The binder covers a stretch of a cell wall hydrolase from Rhodospirillales made up of a short helix, the C-terminal tail on one side of it, and loops bearing exposed aromatic residues on the other. It is a 73-residue minibinder that meets this surface mainly with three β-strands.

Target sequence: MRCLALNVYFEARGEPLKGRYAVAAVTLNRVASPDFPNTICQVVLQGVEYGRDRCQFSWVCDGRSDHPSDVKAWRSARNVALNTLFRKPPDPTKGALCFHATRVRPAWSRVMVRVVRIGRHIYYRQPTTVAQDNHAPPS

Starting binder: MKNRKFEAAIMQLRDENGNPQLVIYLIIYVLKGGKWYRRVEIIGKVPLKKKEDWDKAEKERKRLLKKYKKLLQ

Co-folded model of the target and the binder:
């Protein structure tokens, strides 16, 4: 539970409530996927062993305190984590495995299938082999 | 030249045995009838055991991108 709550806190504390549930859902969707580690903490910490630039969630490796000092945001993150684990709310991302902030354009996002934007995050599912129209290459 | 474009990207995933791996994808853009179509193919995999394997994967990404540009143009 703590790893999930920390990930929600640091990735989504400035996001709408739906976006906090979206980050929780992506974390658990990864746990369920054979392409990712099969525990919540392993998913959250993925990439730490390969260097600072390789952490899947940058807050883990950014050199800043991992202490959730905003009491209100931390309470919300814990409640989101608990509800996601034990009440299993609908997945607002419909099976997304990855996301990025709207202000960045990572190359991997062009491998993936865009599902939805929630707040300042864009969420993606695994790629398909079916060709898709209206996908101009980046300039 | 103008009707096809290519790029390649790396994702960190796990293989069927749960071992970390770096998967190299080719992204193929084809212009047909004024529309761009995008298709994605896996073109390589690099086992990920230590941080230097990222450098191997980046070198392989560049090599495979160049190879497939020649092959598919």
């Amino acid at each position: 539970m703590r790893c999930l709550a920390l990930n929600v806190y640091f990735e989504a504390r400035g996001e709408p409530l739906k976006g906090r549930y979206a980050v929780a859902a992506v974390t658990l969707n990864r746990v369920a996927s054979p392409d990712f580690p099969n525990t919540i903490c392993q998913v959250v910490l993925q990439g730490v062993e390969y260097g600072r630039d390789r952490c899947q969630f940058s807050w883990v490796c950014d050199g800043r305190s991992d202490h959730p000092s905003d009491v209100k945001a931390w309470r919300s993150a814990r409640n989101v984590a608990l509800n996601t684990l034990f009440r299993k709310p609908p997945d607002p991302t419909k099976g997304a495995l990855c996301f990025h902030a709207t202000r960045v354009r990572p190359a991997w996002s062009r491998v993936m299938v865009r599902v939805v934007r929630i707040g300042r995050h864009i969420y993606y599912r695994q790629p398909t082999t079916v060709a898709q129209d209206n996908h101009a290459p980046p300039s | 030249m103008k009707n096809r474009k290519f790029e390649a990207a790396i994702m960190q995933l796990r293989d069927e045995n749960g071992n970390p791996q770096l998967v190299i994808y080719l992204i193929i853009y084809v212009l047909k009838g004024g529309k761009w179509y995008r298709r994605v193919e896996i073109i390589g995999k690099v086992p990920l055991k230590k941080k230097e394997d990222w450098d191997k994967a980046e070198k392989e990404r560049k090599r495979l991108l160049k190879k497939y540009k020649k092959l598919l143009q």

All structures here are models, and every statement about binding is a prediction drawn from the modeled interface, with nothing measured. Each variant is compared with the template, the best design so far. Mutations are always in the binder, and because they come in pairs, an outcome belongs to the pair.

The first variant combines Y37->N and R38->I, both in strand 3, and predicted affinity is lower. Isoleucine keeps the backbone hydrogen bond to target Q132 but cannot make arginine's side-chain hydrogen bond to target H135. Asparagine only grazes target Q132 and D133, where tyrosine rested. Binder Y29 gains a hydrogen bond to target R110, apparently too little to compensate.

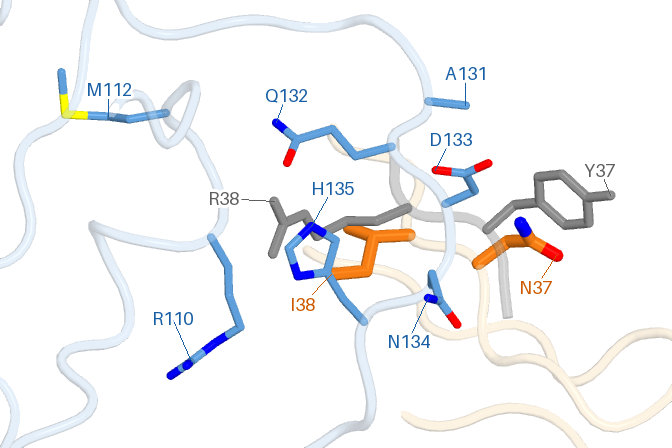
R38->I and Y37->N near target R110, Q132, D133 and H135, with old side chains gray, new ones orange and target residues blue. Only one of the repeated predictions is pictured each time, with dashes for its possible hydrogen bonds; the description keeps to bonds found in a majority of the models.

With Q12->I and R14->L in strand 1, computed binding is about the same, and the template stays. Leucine preserves the backbone hydrogen bond to target D35 and the contacts with target F36 and P37, so these do not require arginine. Isoleucine merely brushes target Y50, against which glutamine lay.

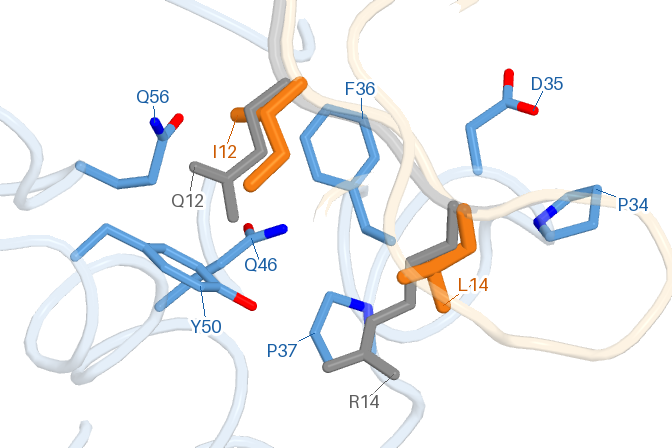
R14->L and Q12->I with target D35, F36, P37, Q46 and Y50.

Y29->L in strand 2 and R39->Y in strand 3 give a poorer predicted binder. The variant cannot be placed reliably on the target, so its contacts are unknown. In the template, the Y29 ring lies along the target's tail from H135 to P138, while R39 hardly reaches target T129. Aromatic rings stack well on proline, and leucine may be a poor substitute.

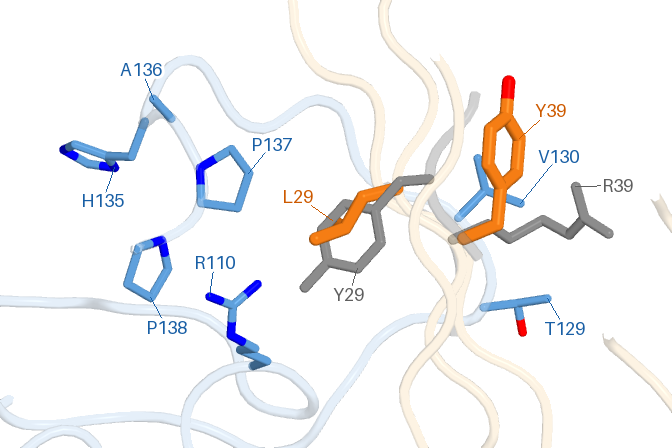
Y29->L and R39->Y beside target T129 and H135 to P138.

The pair E7->K and K35->Y is predicted to destabilize the complex. Both original residues form salt bridges: E7 in strand 1 with target R110, and K35 in strand 3 with target D133. Now a lysine brings positive charge close to R110, and the tyrosine finds no lasting partner. Binder W36 also loses its backbone hydrogen bond to target N134.

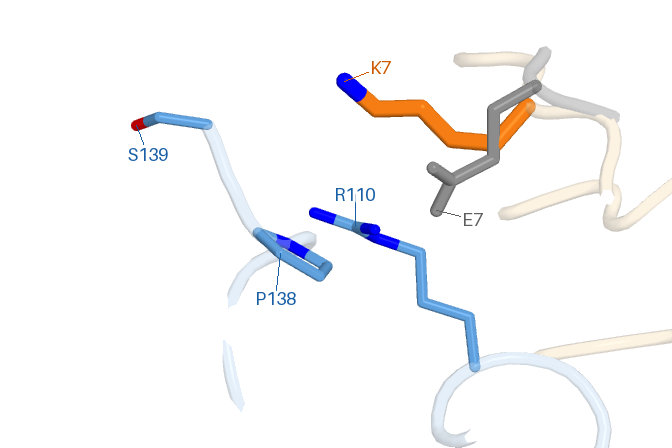
E7->K with target R110, P138 and S139.

Computed binding goes down with W36->F in strand 3 and L48->T in a binder loop. The template's W36 pairs its backbone with target N134 and H135 and covers A136 and P137, while L48 leans on target Y50. Both replacements offer less nonpolar surface, a plausible cost, though no dependable model of the complex emerges to show it.

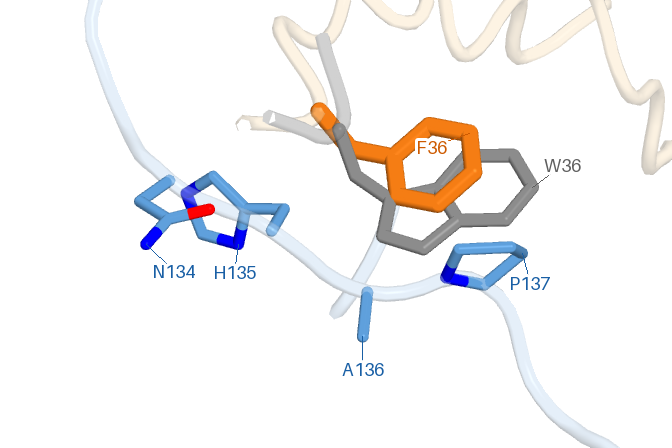
W36->F with target N134 through P137.

For A9->M in strand 1 together with L48->M, predicted affinity is much lower. The small A9 sits against A107 of the target helix, where methionine may not fit. The other methionine replaces the leucine on target Y50. The binding arrangement is uncertain, so crowding remains a guess.

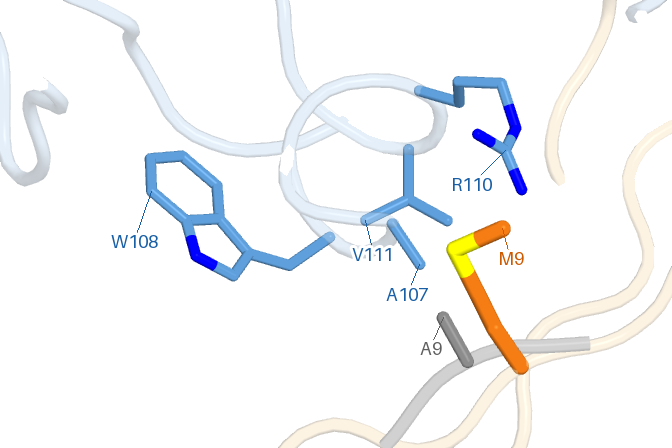
A9->M beside target A107, W108, R110 and V111.

E7->F with I27->L makes a far poorer predicted binder, again without a trustworthy placement. Phenylalanine cannot form the salt bridge to target R110. In strand 2, I27 lies against target R110 and V111, and leucine, though equal in size, branches differently and tends to favor strands less.

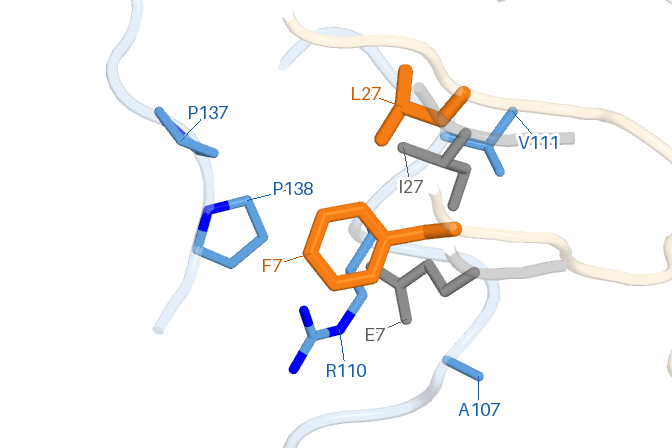
E7->F and I27->L near target R110, V111 and P138.

Next come M11->Q and Y29->L, and computed binding drops sharply. M11 in strand 1 normally nestles against target V111 and M112, a greasy patch that a polar amide probably suits less well. Leucine again removes the ring beside the tail's prolines. The model settles on no clear complex, leaving both explanations tentative.

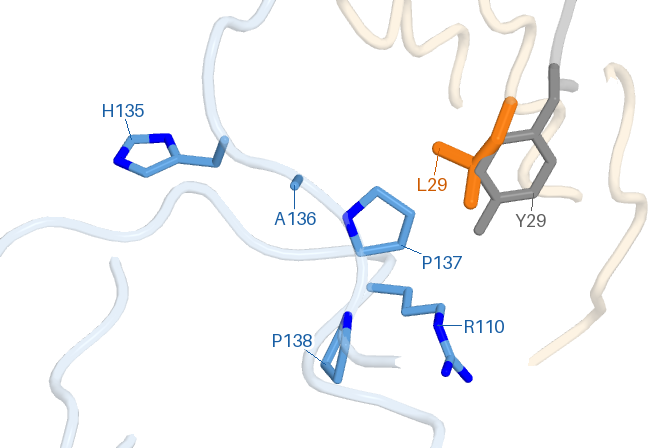
Y29->L with target R110 and H135 to P138.

R38->F and the loop mutation K50->Y are predicted to destabilize the complex greatly. Like isoleucine earlier, phenylalanine lacks the polar tip with which R38 bonds to target H135. Binder K50 makes only glancing contact with target Y50, and with the variant's position unresolved, the effect of a ring there is unknown.

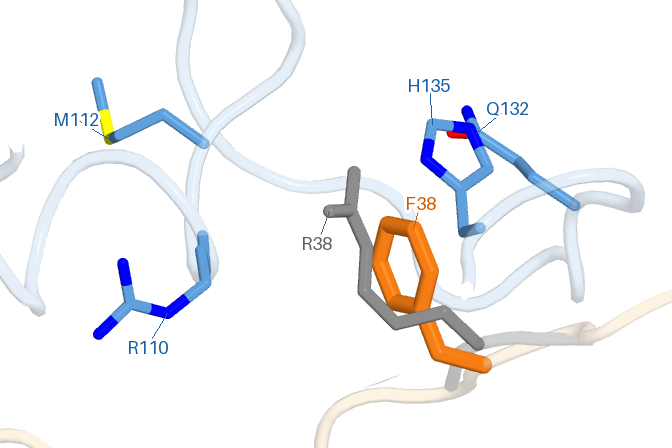
R38->F, with the variant laid onto the earlier design's position, among target R110, M112, Q132 and H135.

Predicted affinity is much lower with K5->A and I27->Y. Alanine removes most of the strand 1 side chain that rests on target P137, and tyrosine brings a large ring to the spot where isoleucine meets target R110 and V111. Lost contact or crowding could be responsible, but there is no reliable complex to inspect.

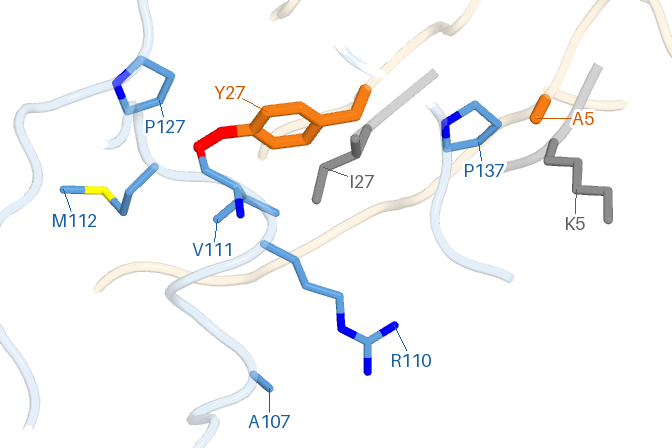
I27->Y and K5->A with target R110, V111 and P137.

A8->S and R14->N, both in strand 1, yield a better predicted binder. Asparagine retains the backbone hydrogen bond to target D35, gives up contact with target P37, and adds a hydrogen bond to the backbone of target F36. Serine lightly touches target A107, where alanine had no steady contact. The added bond, which neither arginine nor leucine made, is a plausible source of the gain. This variant becomes the template.

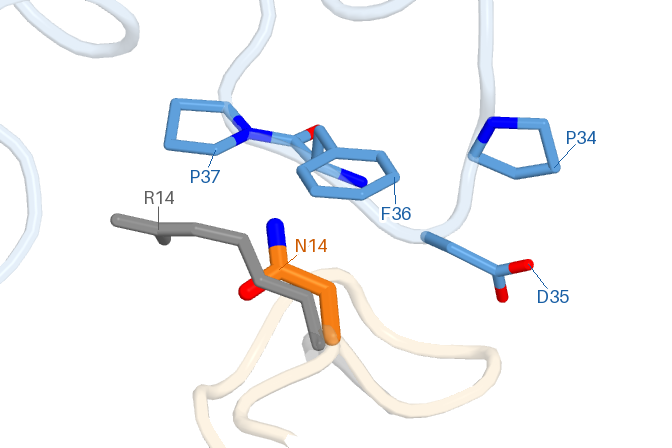
R14->N with target P34, D35, F36 and P37.

On this template, E7->I and I27->L lower computed binding. Isoleucine still touches target R110 and P138, but without the salt bridge, and leucine keeps R110 while losing target V111. Nearby, binder W36 loses its backbone bond to target H135, and binder R38 no longer lies against R110 and H135, suggesting a looser hold on the tail.

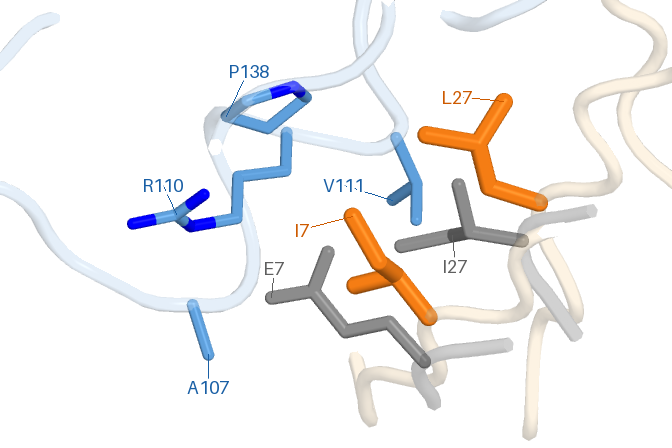
E7->I and I27->L with target A107, R110, V111 and P138.

E7->R paired with L48->V is predicted to destabilize the complex. Valine still reaches target Y50. The new arginine hydrogen-bonds to the backbone of target P138, and binder R38 gains a bond to that of target M112. However, like charges now meet at target R110, and trading attraction for repulsion probably outweighs those additions.

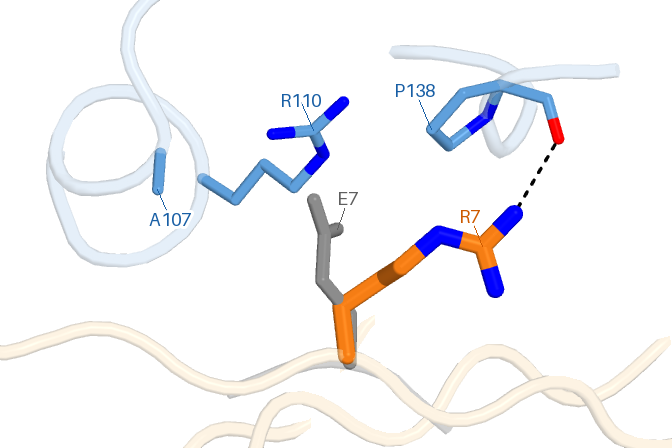
E7->R with target A107, R110 and P138.

With K5->R and E7->V, predicted affinity is lower. Arginine rests on target P137 just as lysine did, whereas valine keeps target P138 but loses R110 altogether. Binder R38 also leaves R110, while bonding to the backbone of target M112. No like charge is introduced at position 7, which suggests that simply losing the salt bridge is costly.

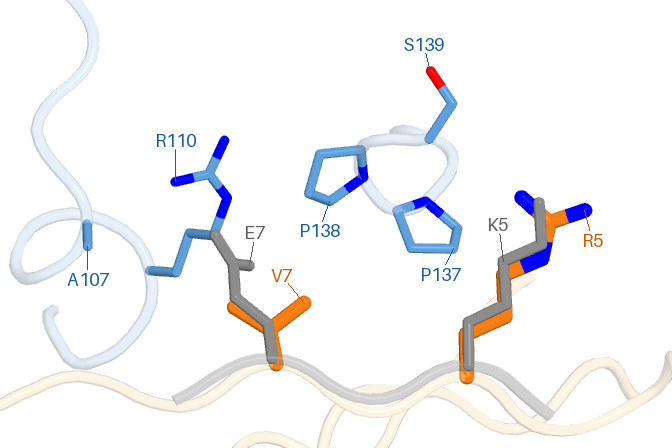
E7->V and K5->R near target R110, P137 and P138.

Computed binding goes up with Q12->H and Y29->F. Histidine lies against target Q46 and Y50, as glutamine does in the template, and its ring may suit the tyrosine better. Phenylalanine stays on target P137 and P138 while losing H135 and A136, so the tyrosine hydroxyl seems dispensable when the ring remains. The contacts do not clearly explain the gain. Both mutations are carried forward.

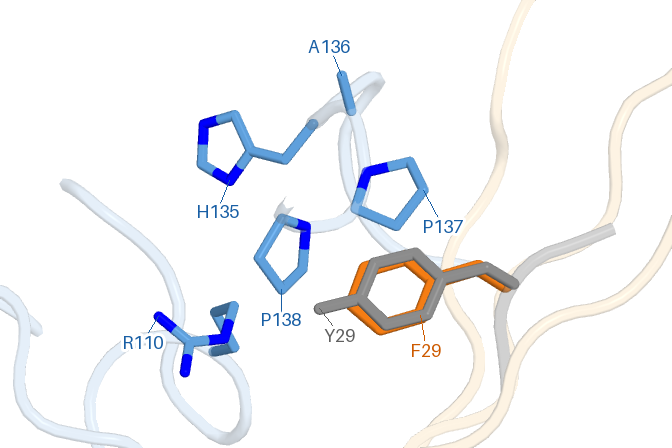
Y29->F with target R110 and H135 to P138.

H12->I with Y37->D gives a much poorer predicted binder. Isoleucine keeps target Q46 but loses Y50. Aspartate makes no stable contact, where tyrosine in this template just skims target N134, and it adds negative charge near a tail carrying D133. Isoleucine at position 12 was tolerated in an earlier pair, so the loss may reflect giving up histidine, introducing aspartate, or both.

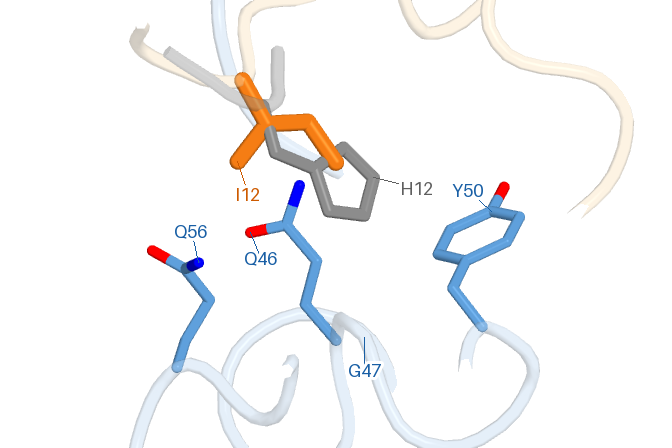
H12->I with target Q46, G47, Y50 and Q56.

P20->F in strand 2 and K51->R in the binder's helix are predicted to stabilize the complex. Proline scarcely reached target Y50, whereas phenylalanine spreads across target P37, Q46 and Y50. Arginine keeps lysine's contact with Y50, and binder H12 gains a hydrogen bond from its backbone to Q46. Fuller coverage of these loops is the likely reason, and both mutations are kept.

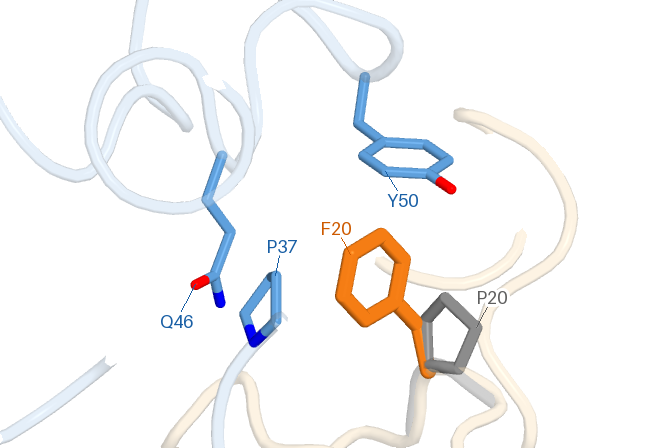
P20->F with target P37, Q46 and Y50.

This last variant is the best overall. It carries A8->S, Q12->H, R14->N, P20->F, Y29->F and K51->R, has a confidently modeled interface, and is predicted to bind far better than the starting design.

Final binder: MKNRKFESAIMHLNDENGNFQLVIYLIIFVLKGGKWYRRVEIIGKVPLKKREDWDKAEKERKRLLKKYKKLLQ

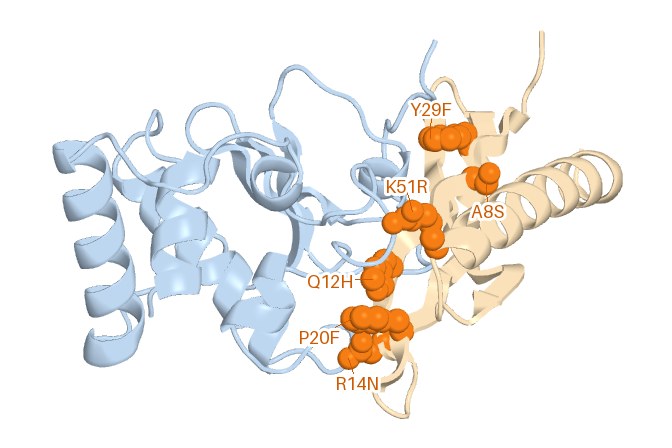
The whole final complex, with the target pale blue, the binder pale orange and side chains that differ from the start as orange spheres.

At the target helix, the predictions favor an acidic residue at binder position 7, facing target R110, since every variant that replaces the glutamate fares worse. They also favor keeping a small residue at 9, methionine at 11 and isoleucine at 27. Along the tail, the favored designs have aromatic rings at 29 and 36 against the target's prolines, lysine at 5, backbone pairing through 36 and 38, and arginine at 38 for side-chain hydrogen bonds.

At the loops, the predictions favor asparagine at 14, bonding to the backbone of target F36, and a cluster around target Y50: histidine at 12, phenylalanine at 20, leucine at 48 and arginine at 51. They argue against positive or nonpolar residues at 7, added bulk at 9 or 27, leucine at 27 or 29, small polar or acidic residues at 37, and nonpolar ones at 38. Since no mutation is tested alone, these preferences are inferences, firmest where a position recurs with different partners.